The target is the phosphotransferase system phosphocarrier protein HPr from Bacillota.

Target sequence: MVAKKVMLNNREGLHVRPAGLFSNEMQKFLSDVWVCHKEAAVSGKSIMNLIAAGIQCGDEVEIRCSGPDEEEALSRAVELIESGLGEAGGGRV

Starting nanobody, numbered sequentially along the chain: QLQLVESGGGLVQAGGSMRLSCAASRNIADPYLGWHRQAPGKQRELVAKIRGGGTYYADSVKGRFTISRDNTKNTVYLQMNSLKVEDTAVYYCAAYEGSSFSSYWGQGTQVTVSS

Predicted structure:
Amino acid sequence: MVAKKVMLNNREGLHVRPAGLFSNEMQKFLSDVWVCHKEAAVSGKSIMNLIAAGIQCGDEVEIRCSGPDEEEALSRAVELIESGLGEAGGGRV
Amino acid sequence: QLQLVESGGGLVQAGGSMRLSCAASRNIADPYLGWHRQAPGKQRELVAKIRGGGTYYADSVKGRFTISRDNTKNTVYLQMNSLKVEDTAVYYCAAYEGSSFSSYWGQGTQVTVSS
């Protein structure tokens, strides 16, 4: 298992659009992906669970990955969040 | 422990077909199973995965590759059709057993597609 903390900077939090982009990208990995916020952990591959987690702009989350490609999954997850999940003027992912 | 053993690789002409097999040394309850590949000088990438009845394919192989599983033989297959030179890589079987947080890799099998 590997993990890294990262701050969400999306002005409207992890709403439908950034949650959808994140979950779709995480489907490209065999490993489990968890988004941990406060004392809750939700599947990074579930758009509904990501939205329900209530993650807001400026919140720090811990991404945890476990599986054969866990390092690749973690690297991509952190890259997506830091790039703004399609909202900070970035390109498509 | 779990061993994964790949077989079926080799040399094939472009446009041809090949079937890879990955035999697991024991049964796994509800595993994630997948095929990764690594071409020379490139990062390893997921090609296909299967869990239960759900499948995923990388865009580069959609419509050409099919992953399937035979639970009675603890075996996962990758049927590769319409092979291209860019499919040349070492193909690795991978398994994830979520109940024990255990990850497994096979040793890899070379697939070489010649023009």
């Amino acid at each position: 298992m590997v993990a890294k903390k990262v701050m969400l900077n999306n002005r409207e939090g992890l709403h439908v659009r950034p949650a959808g982009l994140f979950s779709n990208e995480m489907q490209k990995f065999l490993s489990d992906v968890w988004v941990c916020h406060k004392e809750a952990a939700v599947s990074g591959k579930s758009i509904m669970n990501l939205i329900a987690a209530g993650i807001q702009c400026g919140d720090e989350v811990e991404i945890r990955c476990s599986g054969p490609d866990e390092e690749e999954a973690l690297s991509r997850a952190v890259e997506l969040i830091e790039s703004g999940l399609g909202e900070a003027g970035g390109g498509r992912v | 422990q779990l061993q994964l053993v790949e077989s079926g690789g080799g040399l094939v002409q472009a446009g041809g077909s090949m079937r890879l097999s990955c035999a697991a040394s024991r049964n796994i309850a509800d595993p994630y199973l997948g095929w990764h590949r690594q071409a020379p000088g490139k990062q390893r990438e997921l090609v296909a995965k299967i869990r239960g009845g759900g499948t995923y394919y990388a865009d580069s192989v959609k419509g050409r590759f099919t992953i399937s599983r035979d639970n009675t033989k603890n075996t996962v297959y990758l049927q590769m059709n319409s092979l291209k030179v860019e499919d040349t890589a070492v193909y690795y079987c991978a398994a994830y057993e979520g109940s024990s947080f255990s990850s497994y890799w096979g040793q890899g099998t070379q697939v070489t597609v010649s023009s």

All structures and binding outcomes here are computed predictions, not measurements.

## Step 1: L33M/Y56W

In the starting nanobody, Leu33 in CDR1 grazes HPr Leu30, and Tyr56 in CDR2 rests against HPr Lys28. Changing them to methionine and tryptophan gives a large predicted loss. The variant has no reliable bound structure, and the pair alone cannot show what each mutation contributes.

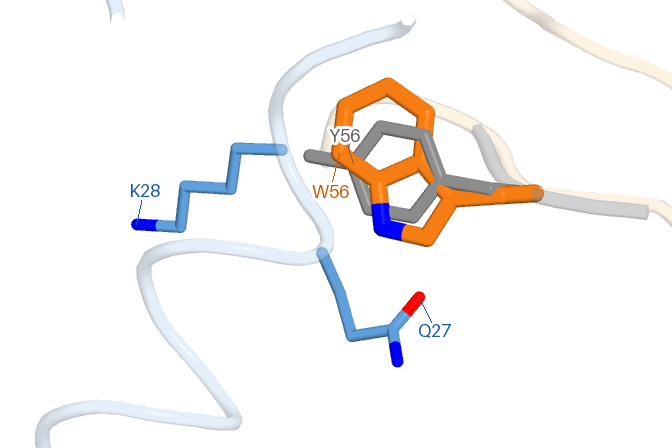
Y56W overlaid on the earlier pose near HPr Gln27 and Lys28, with the old side chain gray, the new one orange and target residues blue. The close-ups each come from a single predicted structure, whose polar contacts are dashed; a bond that most other predictions lack is treated as absent in the text.

## Step 2: L33M

L33M is now made alone, replacing the leucine that lightly touches HPr Leu30. The result is a predicted loss, smaller than with the pair, and the binding geometry is uncertain. Since Leu33 makes so little contact, its role may be to support the shape of CDR1.

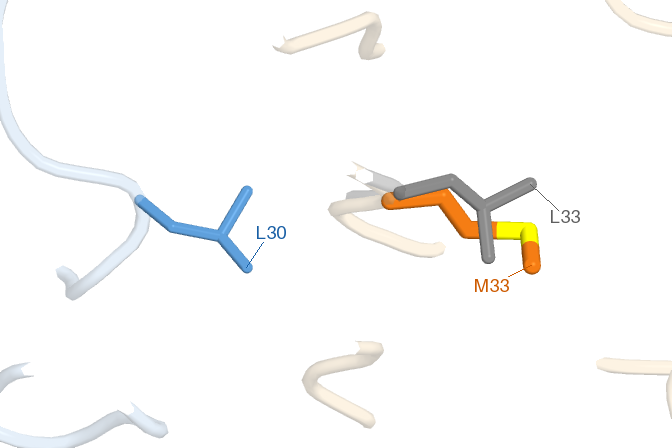
L33M beside HPr Leu30.

## Step 3: Y56W/Y96N

Y56W, next to HPr Lys28, is paired with Y96N in CDR3. Binder Tyr96 hydrogen-bonds to HPr Asp32 and Ser66 and lies against both, as well as Gly67 and Pro68. The predicted loss is large, and no dependable pose emerges. Asparagine is probably too short to span that surface, although its effect is not isolated.

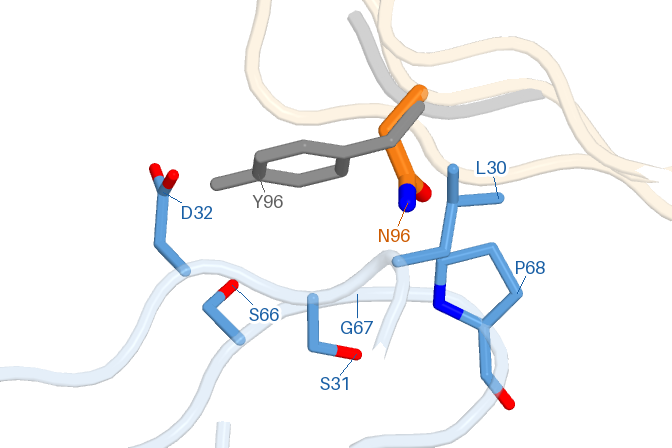
Y96N overlaid on the earlier pose, with HPr Leu30 to Asp32 and Ser66 to Pro68.

## Step 4: Y96K

Lysine replaces Tyr96, removing the ring that covers HPr Asp32 and Ser66 to Pro68. A large predicted loss follows, with no trustworthy placement of the binder. Lysine could in principle pair with the aspartate, but a flexible, charged chain appears to be a poor substitute for a flat ring.

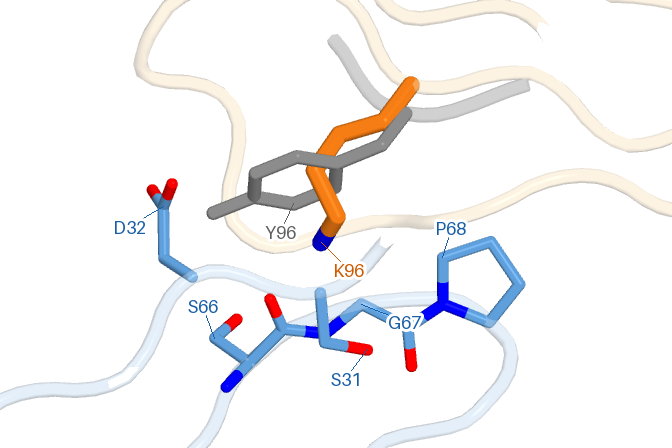
Y96K overlaid on the earlier pose, with HPr Ser31, Asp32 and Ser66 to Pro68.

## Step 5: Y96F

Y96F keeps the ring and removes only the hydroxyl, the side chain's means of hydrogen bonding to HPr Asp32 and Ser66. This also produces a large predicted loss. The new contacts cannot be assigned, but the comparison suggests that the site needs the polar tip of tyrosine and that a ring is not enough.

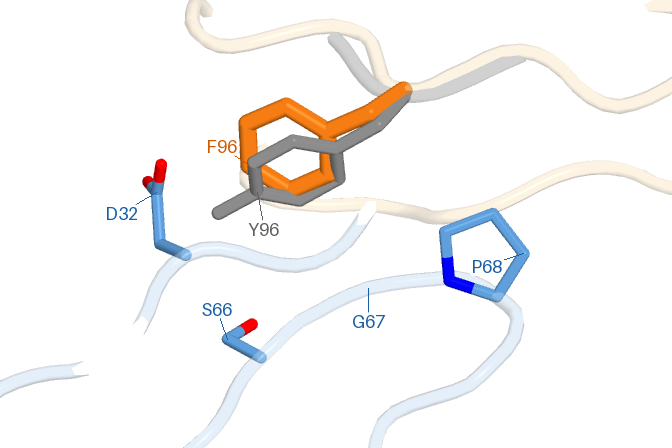
Y96F overlaid on the earlier pose, with HPr Asp32 and Ser66 to Pro68.

## Step 6: L33V/F101T

Two marginal contacts change together: binder Leu33 brushes HPr Leu30, and Phe101 in CDR3 brushes HPr Ser66. The variant shows a predicted loss and lacks a well-defined pose. Such light contacts do not explain the result, though the smaller side chains might support the binder's loops less well.

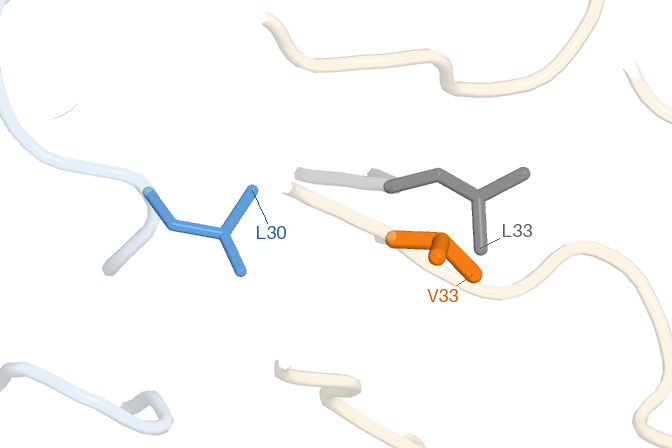
L33V beside HPr Leu30.

## Step 7: Y32I/L33A

Both mutations fall in CDR1, where Tyr32 leans on HPr Leu30 and Leu33 only just reaches it. Together they cause a large predicted loss, leaving the complex unresolved. Removing an aromatic ring and trimming its neighbour plausibly takes away part of the hydrophobic cover around the target leucine.

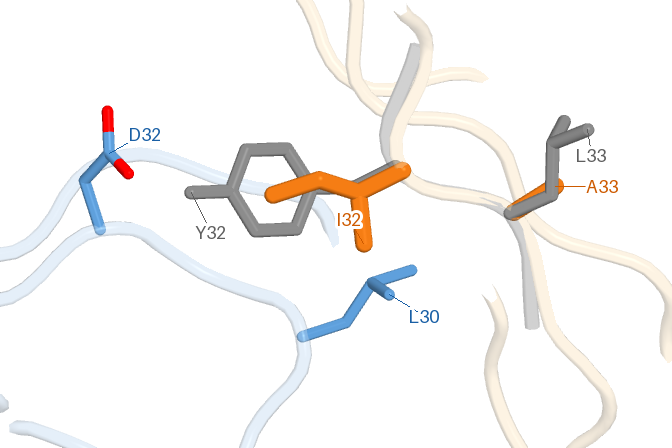
Y32I/L33A overlaid on the earlier pose, with HPr Leu30 and Asp32.

## Step 8: Y96L

Leucine takes the place of Tyr96 against HPr Asp32 and Ser66 to Pro68. The outcome is a large predicted loss, without a credible bound structure. Leucine offers neither a flat face nor a hydroxyl, so hydrophobicity alone seems insufficient on this partly polar patch.

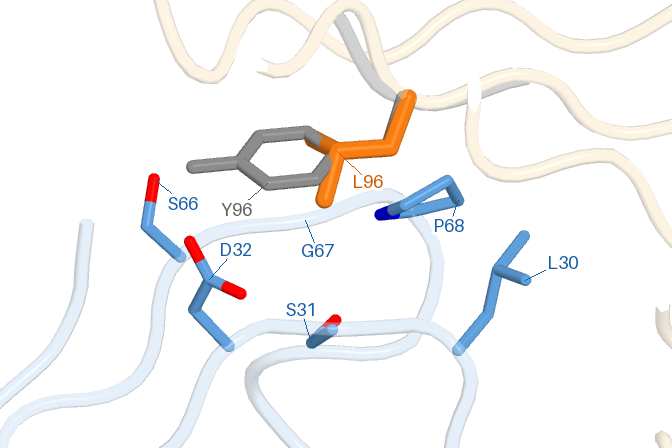
Y96L overlaid on the earlier pose, with HPr Leu30 to Asp32 and Ser66 to Pro68.

## Step 9: G34V

G34V adds a branched side chain to a CDR1 glycine that makes faint contact with HPr Leu30. It brings a large predicted loss, so the starting sequence remains the best design so far. No pose is reliable, but valine may crowd the target leucine or strain the binder's backbone.

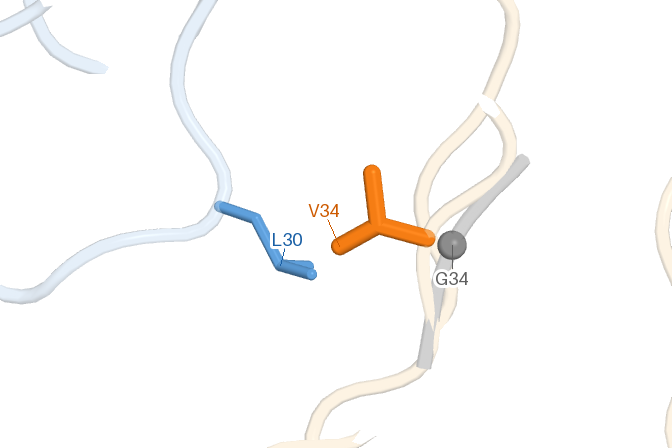
G34V overlaid on the earlier pose, beside HPr Leu30.

## Step 10: G54E/G98P

Gly54 in CDR2 becomes glutamate and Gly98 in CDR3 becomes proline; neither glycine has a consistent contact with HPr. The pair yields a large predicted gain, and both mutations are carried forward.

The new residues make no consistent target contact either, although binder Tyr32 now also rests against HPr Asp32. The benefit is therefore probably indirect. Proline may hold CDR3 in a suitable shape, and glutamate may alter the flexibility or charge of CDR2, but neither can be credited separately.

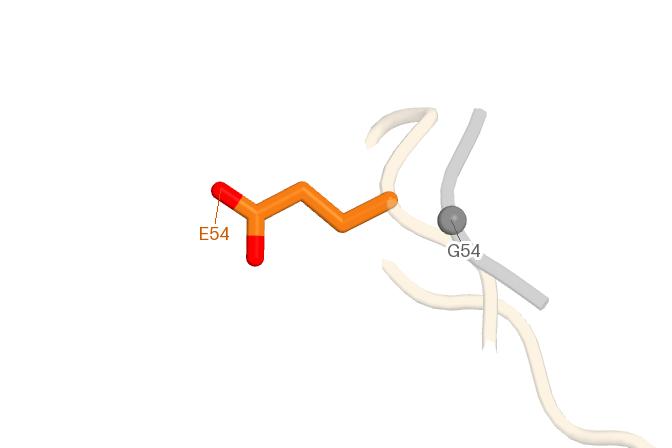
G54E, with no HPr residue near enough to be drawn.

## Step 11: S103V

Valine replaces Ser103 in CDR3, which hydrogen-bonds to the backbone of HPr Gly67 and sits against Gly67 and Pro68. Relative to the G54E/G98P design, the predicted loss is large and the pose is uncertain. Valine has no hydroxyl, and its branch probably fits badly so close to the target backbone.

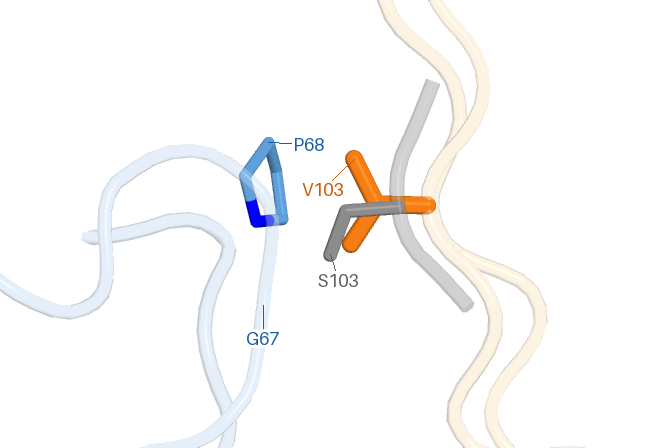
S103V beside HPr Gly67 and Pro68.

## Step 12: Y104Q

Y104Q changes a CDR3 tyrosine that skims HPr Pro68. Predicted binding is essentially unchanged, and the mutation is not kept. Gln104 makes the same glancing contact, suggesting that the ring matters little here. The hydrogen bond from binder Ser103 to HPr Gly67 disappears without an evident net cost.

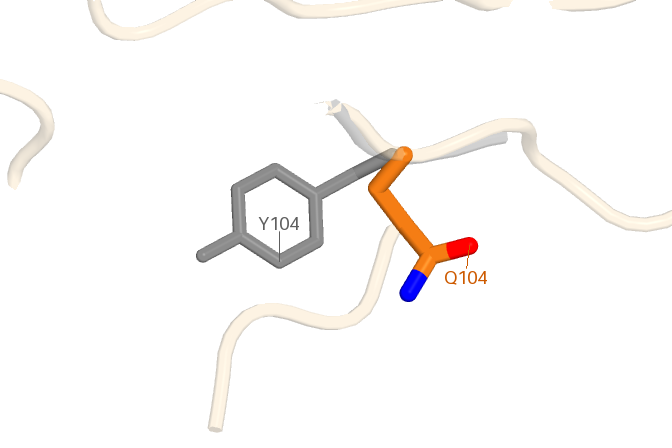
Y104Q, with no HPr residue near enough to be drawn.

## Step 13: F101Q/S103E

Binder Phe101, in light contact with HPr Ser66, becomes glutamine, while Ser103, set against HPr Gly67 and Pro68, becomes glutamate. A large predicted loss results, and the new contacts cannot be read. Glutamate may be too long for the site or be repelled by nearby HPr Asp69 and Glu70, though F101Q could also contribute.

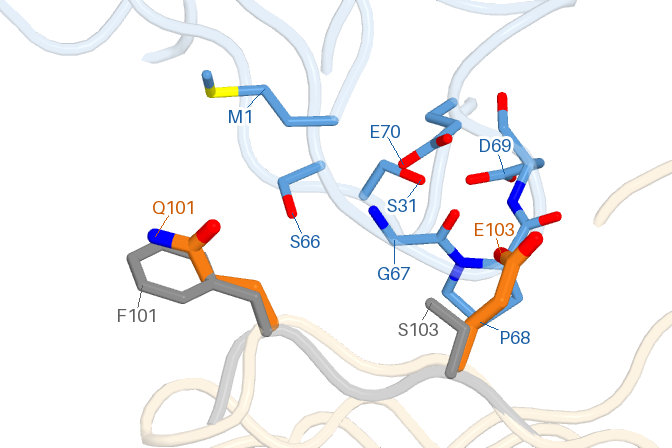
F101Q/S103E overlaid on the earlier pose, with HPr residues including Ser66 to Glu70.

## Step 14: Y96F

Y96F is repeated in the G54E/G98P design, where Tyr96 hydrogen-bonds to HPr Ser66 and covers Asp32 and Ser66 to Pro68. It again gives a large predicted loss and no dependable pose. The same result in two backgrounds strengthens the inference that the hydroxyl helps anchor CDR3.

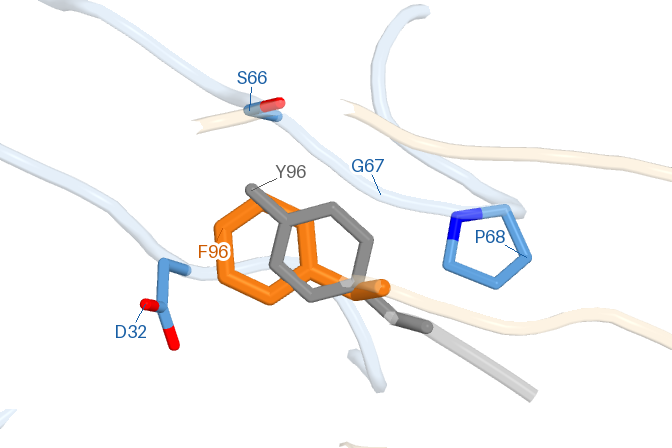
Y96F with HPr Asp32 and Ser66 to Pro68.

## Step 15: G34Y/S103T

Two small binder residues are enlarged: Gly34, which grazes HPr Leu30, and Ser103, which bonds to the backbone of HPr Gly67. The combination incurs a large predicted loss, with no settled binding geometry. Threonine retains a hydroxyl, so crowding at one or both sites is a likely cause, consistent with the valine results at each.

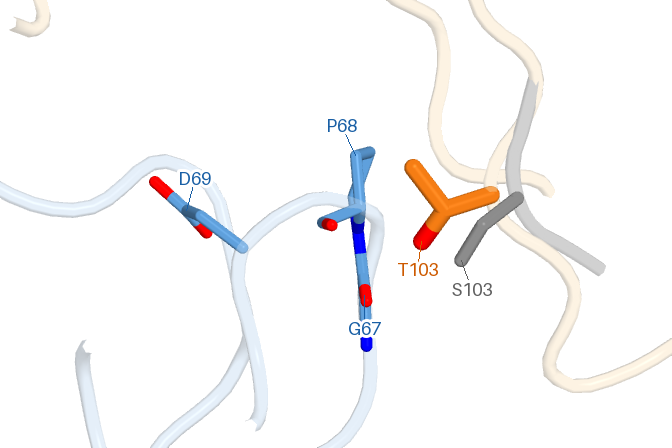
S103T overlaid on the earlier pose, with HPr Gly67, Pro68 and Asp69.

## Step 16: Y56W

Y56W is made alone, at a tyrosine that now lies against HPr Gln27 and Lys28. It gives a predicted gain and joins G54E/G98P in the best design so far.

Trp56 touches the same two helix residues, and binder framework residue Leu46 adds a contact with HPr Leu30. The broader ring probably covers the aliphatic portions of the glutamine and lysine more fully. The losses in steps 1 and 3 may thus reflect the accompanying mutations or the earlier background.

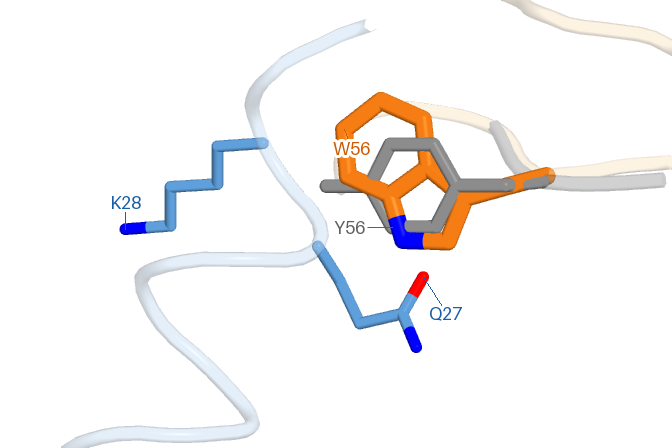
Y56W beside HPr Gln27 and Lys28.

## Step 17: K49Q/Y96N

Lys49 in CDR2 hydrogen-bonds to HPr Gln27 and to the backbones of Gln27 and Phe29. It also touches HPr Leu30 and lies near the like charge of HPr Lys45. Changing it to glutamine, while asparagine replaces Tyr96 over HPr Ser66 to Pro68, leads to a large predicted loss.

The binder cannot be placed reliably. Any relief of charge repulsion is apparently outweighed, but because every single substitution tried at Tyr96 is already costly, the share due to K49Q is unknown.

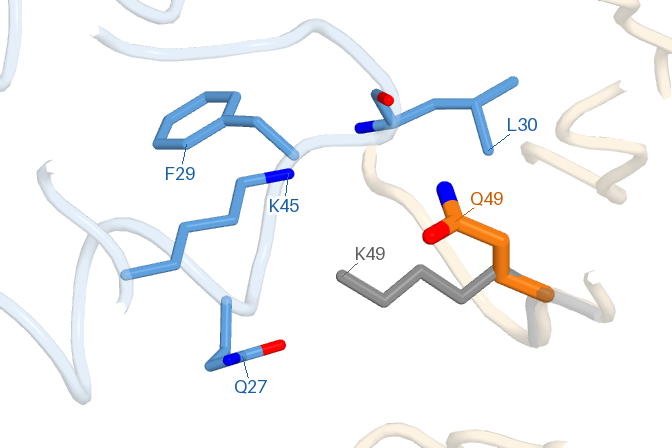
K49Q overlaid on the earlier pose, with HPr Gln27, Phe29, Leu30 and Lys45.

## Step 18: Y32V/W56Y

Valine replaces binder Tyr32, which at this stage contacts HPr Leu30 and hydrogen-bonds to HPr Asp32. Trp56, over HPr Gln27 and Lys28, reverts to tyrosine. The predicted loss is large.

Val32 keeps only the contact with HPr Leu30, binder Lys49 no longer touches that leucine, and Tyr56 retains both helix contacts. Losing the link to the aspartate probably adds to the cost of giving up tryptophan.

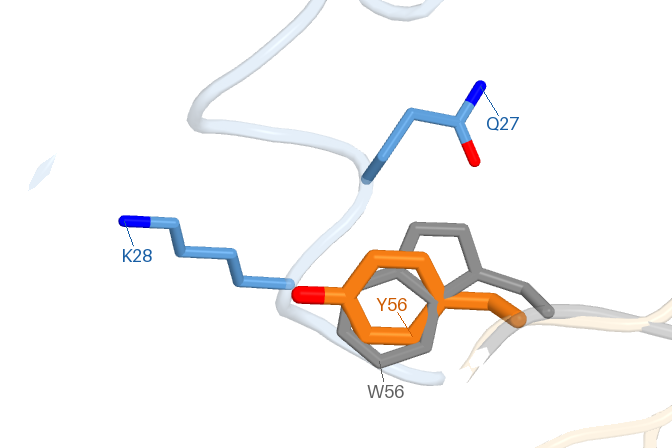
W56Y beside HPr Gln27 and Lys28.

## Step 19: Y32V/S103A

Y32V, at the tyrosine touching HPr Leu30 and Asp32, is combined with S103A, at the serine bonded to HPr Gly67. This produces a predicted loss, and neither mutation is kept.

Val32 again reaches only HPr Leu30. Ala103 stays against HPr Gly67 and Pro68 without the hydrogen bond, while binder Tyr96 gains one to the backbone of HPr Ser66. The missing polar contacts may explain the loss, though alanine appears to fit where larger residues do not.

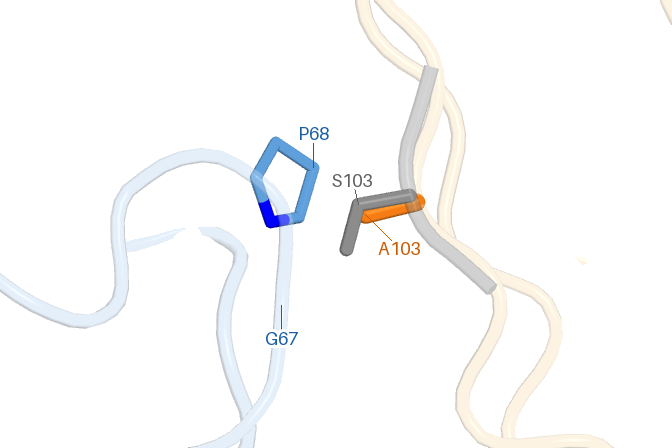
S103A beside HPr Gly67 and Pro68.

## Final design and target preferences

The best design overall is G54E/Y56W/G98P, a large predicted gain over the starting nanobody.

Final sequence: QLQLVESGGGLVQAGGSMRLSCAASRNIADPYLGWHRQAPGKQRELVAKIRGGETWYADSVKGRFTISRDNTKNTVYLQMNSLKVEDTAVYYCAAYEPSSFSSYWGQGTQVTVSS

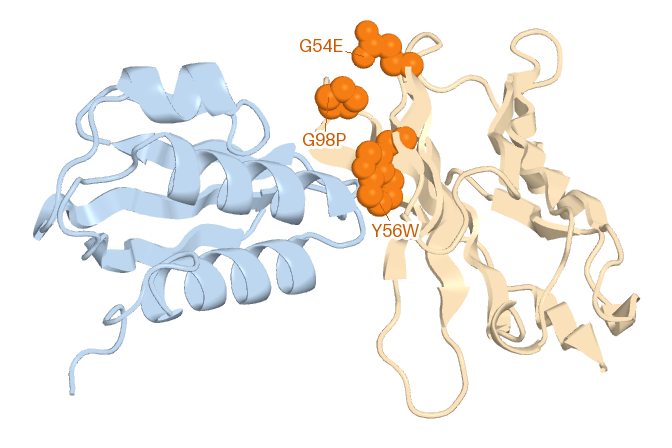
The final complex, with HPr pale blue, the binder pale orange and the side chains of G54E/Y56W/G98P as orange spheres.

The predictions favor a binder that holds two neighbouring patches of HPr. On the first, Gln27 to Asp32, target Leu30 is surrounded by binder Tyr32, His36, Leu46 and Lys49. Tyrosine at binder position 32 also bonds to HPr Asp32, while the long Lys49 side chain donates hydrogen bonds to the target backbone. A broad aromatic residue at position 56 covers HPr Gln27 and Lys28, with tryptophan preferred once Glu54 and Pro98 are present.

On the second patch, HPr Ser66 to Asp69, the clearest preference is for tyrosine at binder position 96, supplying both a ring and a hydroxyl. A small residue suits position 103, where serine bonds to the backbone of HPr Gly67. Binder Ala94 and Trp105 lie against HPr Pro68, Trp105 bonds to its backbone, and His36 bonds to HPr Asp69, although these three binder positions and Leu46 are never varied.

Away from direct contact, the predictions favor keeping Glu54 and Pro98 together, and they tolerate glutamine at the peripheral position 104. They disfavor replacing binder Tyr96 or Leu33, adding bulk at Gly34 or Ser103, and combinations that exchange Tyr32 for a smaller aliphatic residue.